# Editing a nanobody against an Impact N-terminal domain-containing protein

The target, an Impact N-terminal domain-containing protein from Saccharomycetales: MNESELLVDRKSKFQGRCCTLTNRTKIDEILQNLLENDKRVRKASHPHMYAWRIGATEQGSSDNGENGAGQRLLTLLHQANVVNVLVIVTRWYGGIPLGSSRFRHISSTAVASLKKGGFLP

The starting nanobody, numbered sequentially rather than by an antibody scheme: QVQLQESGGGLVQAGGSLTLSCAVSGLTSSNYAIGWFRQAPGKEREFVAAIDLSLKLPYYTDSVKGRFTISRDNAKNTVFLQMNSLKPEDTAVYYCAAERLENNYFSASPDYFSYWGQGTQVTVSS

All structures and outcomes here are a model's predictions, plausible but untested by experiment.

## Design 1

The binder receives tyrosine in place of Leu57 in CDR2, plus methionine in place of Asn104 and arginine in place of Ser107 in CDR3. It is predicted to bind worse than the starting nanobody. Neither molecule settles reliably on the target, so contacts cannot explain the difference, and the start remains the running best.

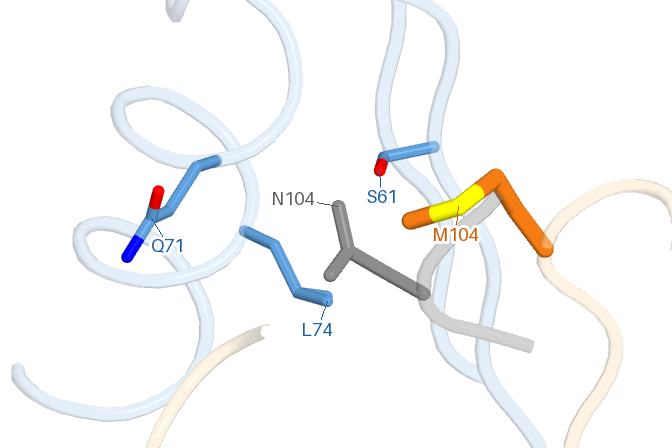
Methionine in place of Asn104 near target Ser61, Gln71 and Leu74, with the old side chain gray, the new one orange and target residues blue. Only one of the repeated predictions is pictured each time, with dashes for its possible hydrogen bonds; only those that persist from model to model count as bonds in the text.

## Design 2

Histidine in place of Tyr59 in CDR2, with arginine in place of Tyr105 in CDR3, is expected to reduce affinity. Both edits trade a large aromatic side chain for a more polar one, but the placement is still too uncertain to show why that matters. Both are dropped.

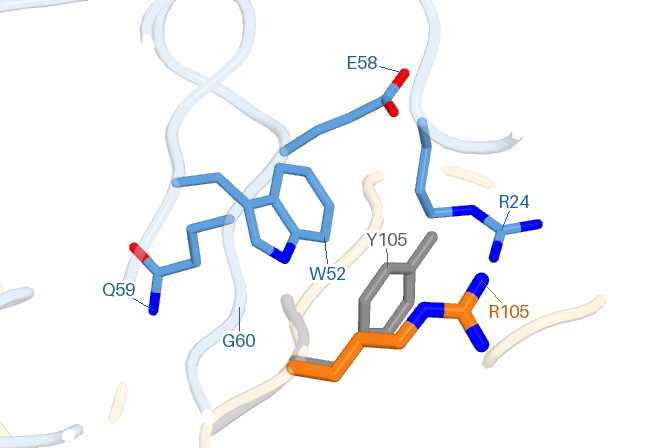
Arginine in place of Tyr105, with target Arg24, Trp52 and Glu58.

## Design 3

With methionine in place of Phe106 in CDR3, the modelled interface improves. The nanobody now has a credible position: Met106 rests against Gln59, in a target strand, and their backbones form a hydrogen bond. A flexible, unbranched side chain may let the loop approach this strand more easily than a rigid ring does. This becomes the running best.

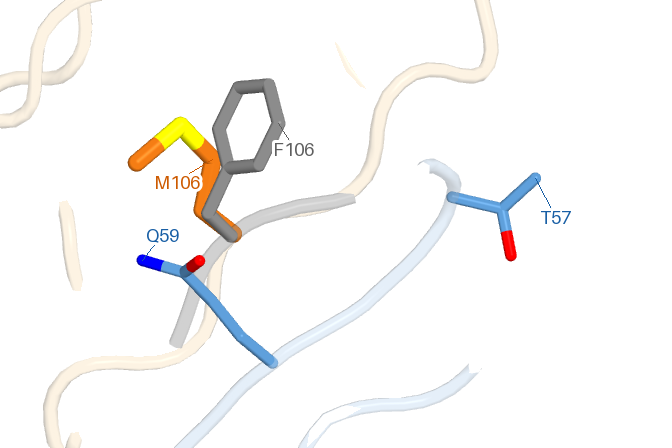
Methionine in place of Phe106, with target Thr57 and Gln59.

## Design 4

Methionine in place of Asp52 in CDR2 and threonine in place of Ser107 are together predicted to boost binding. Asp52 had no lasting contact, and Met52 only grazes target Gln59 and Leu74. Ser107 hydrogen-bonded to the backbone of target Thr57, whereas Thr107, with its extra methyl group, leans against Glu58.

Elsewhere, the backbone of binder Pro58 gains a hydrogen bond to target His78, and binder Asn104 meets Leu74. The benefit may come from a closer fit along this target helix, though neither edit can be credited alone. Both are carried forward.

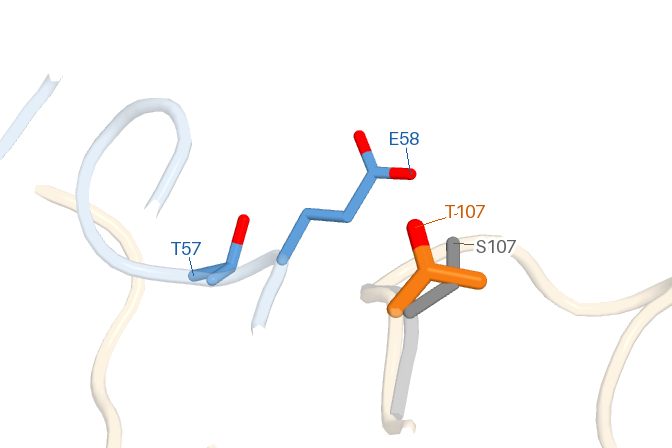
Threonine in place of Ser107, with target Thr57 and Glu58.

## Design 5

Asparagine in place of Tyr59 leaves predicted affinity about the same. The binder's tyrosine hydrogen-bonds to target Gln59 and lies against both Gln59 and His78. Asparagine keeps a bond to Gln59 but gives up that packing, instead touching Ala56 in a target loop and bonding to its backbone. Binder Met52 and Leu57 also settle against target Leu74. Gains and losses seem to cancel, and the running best keeps tyrosine.

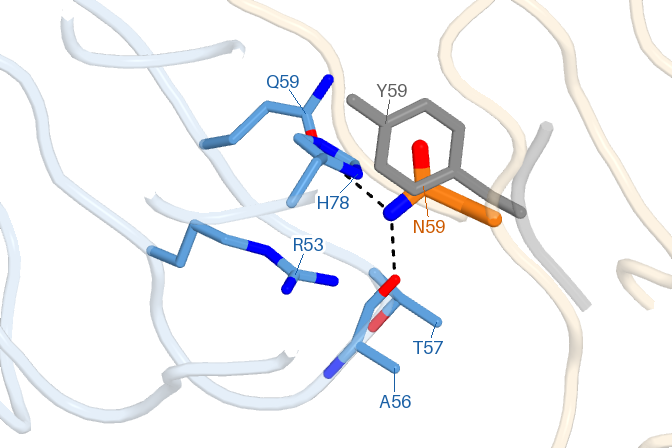
Asparagine in place of Tyr59, with target Ala56, Gln59 and His78.

## Design 6

The modelled interface holds roughly steady with phenylalanine in place of Tyr59. The ring still lies against target Gln59 and His78, but without a hydroxyl it cannot hydrogen-bond to Gln59. The bond from binder Pro58 to His78 also disappears. Alongside the asparagine result, this suggests that either ring packing or polar contacts can serve here. Tyr59 stays.

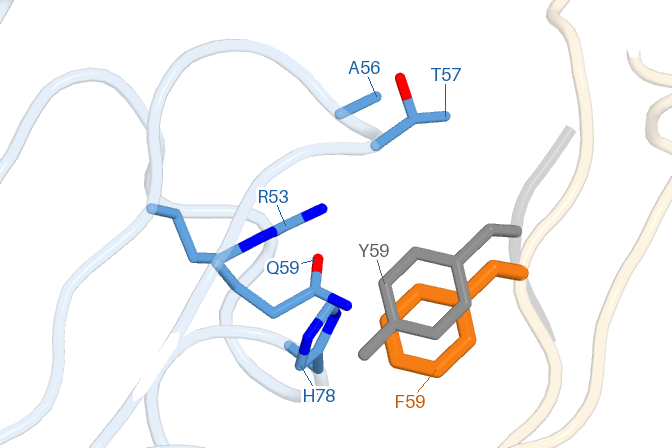
Phenylalanine in place of Tyr59, with target Gln59 and His78.

## Design 7

In CDR2, isoleucine in place of Leu55 and valine in place of Leu57 are predicted to diminish binding. Ile55 keeps leucine's contact with target Gln71 and adds Leu74, while the shorter Val57 keeps His78 but no longer reaches Thr75. Both new side chains branch close to the backbone and may fit this helix less comfortably, although either could be responsible. The leucines are retained.

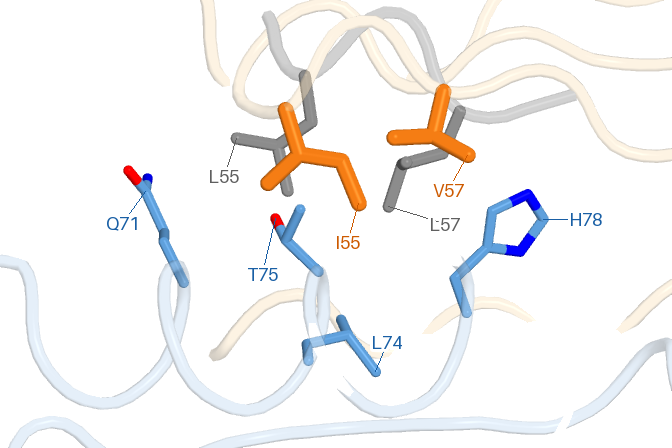
Isoleucine in place of Leu55 and valine in place of Leu57, with target Gln71, Leu74, Thr75 and His78.

## Design 8

Threonine in place of Pro58 in CDR2 is expected to enhance affinity. Both residues hydrogen-bond to target His78 through their backbone, so the contacts do not explain the gain. Removing proline's ring may free this stretch to adopt a more suitable shape. Thr58 joins the running best.

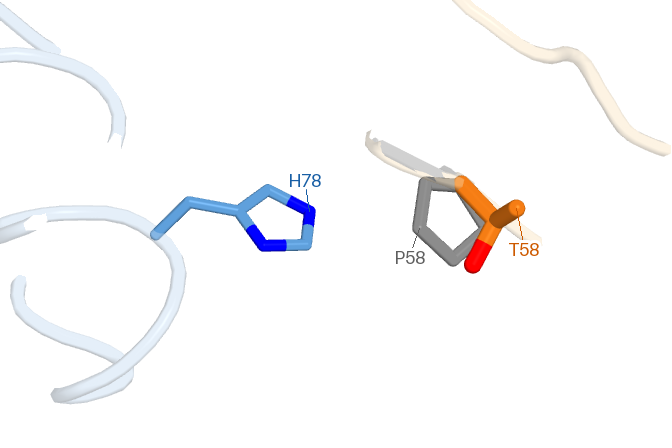
Threonine in place of Pro58, with target His78.

## Design 9

Given methionine in place of Glu99 and tryptophan in place of Phe113, both in CDR3, the nanobody is predicted to bind better. Neither position holds a contact with the target before or after. Other binder residues gain them: framework Phe47 meets target Thr57, the backbone of Asn104 hydrogen-bonds to Gln59, and Tyr112 bonds to Arg24. The pair may act indirectly, by supporting the shape of CDR3, and both edits are kept.

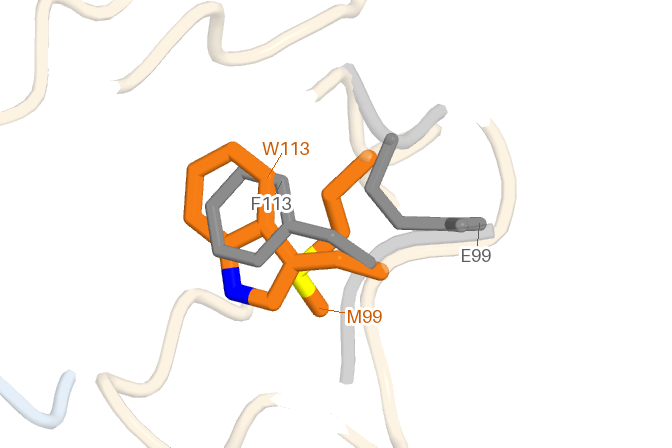
Methionine in place of Glu99 and tryptophan in place of Phe113, with no target residue close enough to draw.

## Design 10

With glycine in place of Tyr105 and methionine in place of Tyr112, the modelled interface deteriorates sharply. In the running best, Tyr105 lies against target Arg24, Trp52 and Glu58 and hydrogen-bonds to Glu58, while Tyr112 bonds to Arg24. The edited binder has no dependable placement. Glycine leaves no side chain to cover that patch, and methionine lacks the hydroxyl, so both losses could contribute. The tyrosines stay.

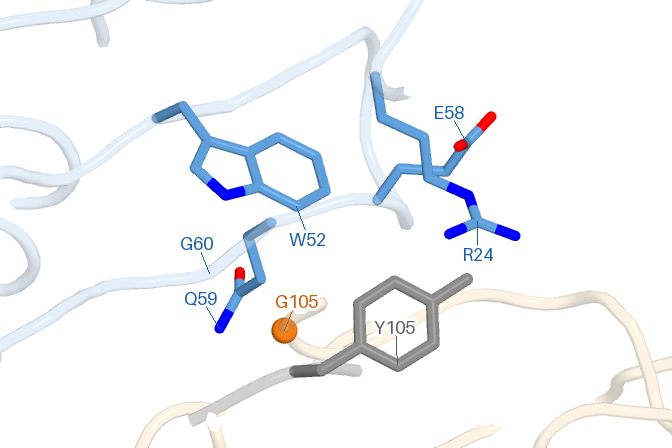
Glycine in place of Tyr105, with target Arg24, Trp52 and Glu58.

## Design 11

Leucine in place of Tyr59 and arginine in place of Met106 are expected to reduce affinity greatly. Previously, Tyr59 engaged target Gln59 and His78, and Met106 lay along Thr57 and Gln59, bonding to the latter backbone to backbone. Now the model cannot place the binder with confidence. Since position 59 tolerated other edits, a bulky, charged group at 106 is a plausible cause, but leucine is not tested alone. Neither edit is kept.

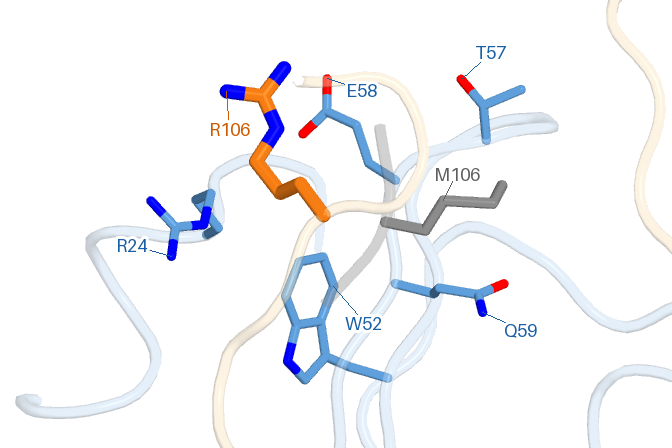
Arginine in place of Met106, with target Thr57, Glu58 and Gln59.

## Design 12

Predicted binding is essentially unchanged by aspartate in place of Ser109 in CDR3. Neither side chain stays in touch with the target, so the added negative charge probably faces solvent. The running best retains serine.

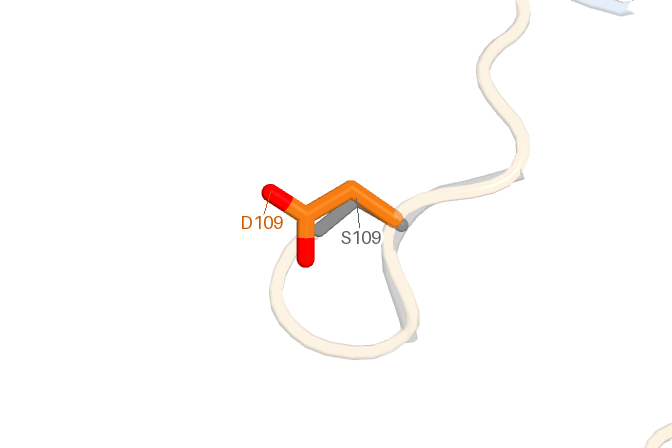
Aspartate in place of Ser109, with no target residue near enough to show.

## Design 13

A binder with serine in place of Leu55 and lysine in place of Tyr105 is predicted to bind far worse. Its position becomes uncertain, where before Leu55 met target Gln71 and Tyr105 covered Arg24, Trp52 and Glu58. Serine offers little nonpolar surface, and lysine swaps a flat ring for a positive charge that Arg24 could repel. Their effects cannot be separated, and both are discarded.

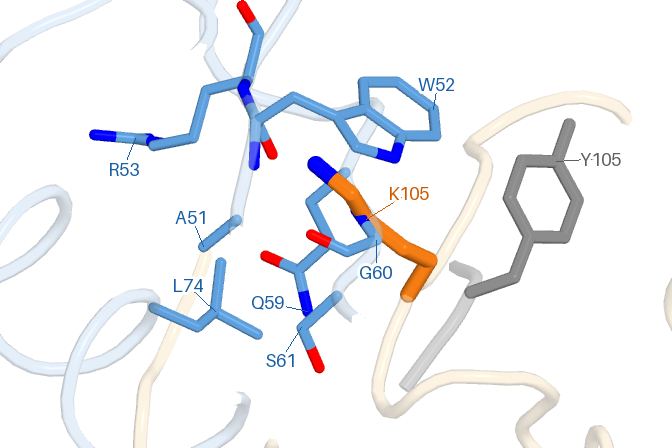
Lysine in place of Tyr105, laid onto the earlier design's pose, with target Trp52, Gln59, Gly60 and Ser61.

## Design 14

Proline in place of Leu57 is predicted to diminish binding severely. Leucine spans target Thr75 and His78, whereas proline reaches only His78. That loss seems small for so large an effect, so proline may also distort CDR2 by restricting its backbone. Leu57 stays.

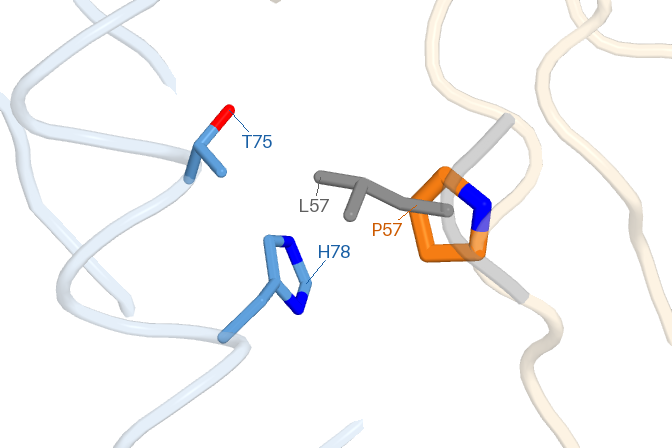
Proline in place of Leu57, with target Thr75 and His78.

## Design 15

The binder takes aspartate in place of Ser30 in CDR1, glycine in place of Lys56 in CDR2 and phenylalanine in place of Tyr105. The modelled interface improves. Positions 30 and 56 make no lasting target contact in either form. Phe105 still lies against target Arg24 and Trp52 but loses tyrosine's packing and hydrogen bond with Glu58, and binder Ala108 loses its backbone bond to target Thr57.

These losses do not explain the gain, which could come from any of the edits. They do suggest that the ring at 105 matters more than its hydroxyl. All three edits are carried forward.

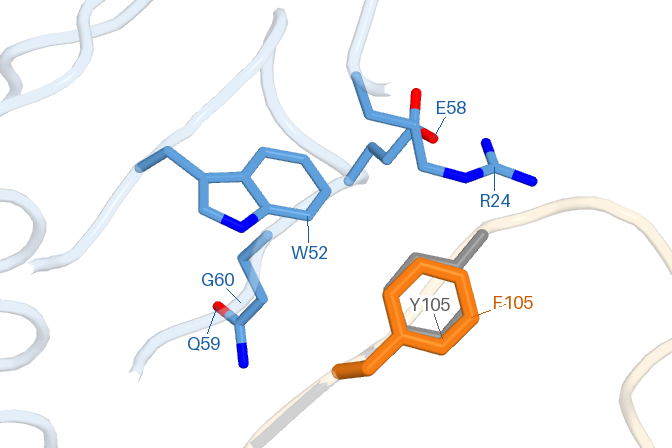
Phenylalanine in place of Tyr105, with target Arg24, Trp52 and Glu58.

## The final design

Design 15 is the overall best, with a confidently modelled interface, and is predicted to bind far better than the start.

Its sequence: QVQLQESGGGLVQAGGSLTLSCAVSGLTSDNYAIGWFRQAPGKEREFVAAIMLSLGLTYYTDSVKGRFTISRDNAKNTVFLQMNSLKPEDTAVYYCAAMRLENNFMTASPDYWSYWGQGTQVTVSS

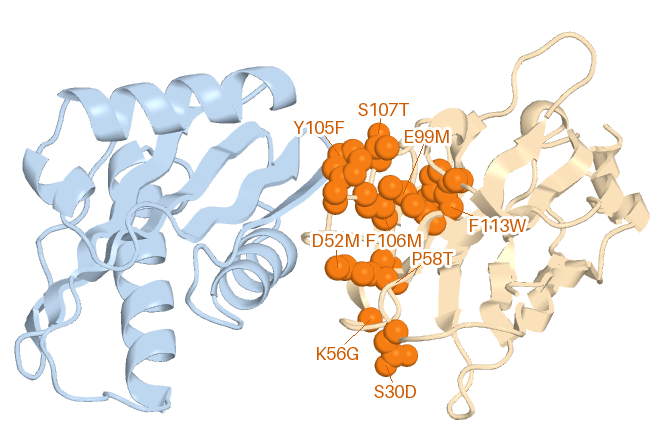
The whole final complex, with the target pale blue, the binder pale orange and side chains that differ from the start as orange spheres.

## What this target wants from a binder

The predictions favor a CDR3 that runs along the target strand from Glu58 to Ser61. Binder Asn103 and Met106 bond backbone to backbone with Ser61 and Gln59, respectively, while Asn104 bonds to both and touches Leu74. Flexible, uncharged methionine suits position 106, and an aromatic ring suits 105, against target Arg24 and Trp52. Binder Tyr112 adds a hydrogen bond to Arg24, and Phe47 meets Thr57.

Along the target helix, the model favors binder leucines at 55 and 57, facing Gln71 and His78, and threonine over proline at 58. Position 59 accepts tyrosine, phenylalanine or asparagine. Met99 and Trp113 appear to help as a pair without touching the target.

The clearest things to avoid are proline at 57 and phenylalanine at 106. Designs that remove the ring at 105, put arginine at 106 or replace Leu55 are also predicted to bind worse, though each of those edits is seen only in combination with another.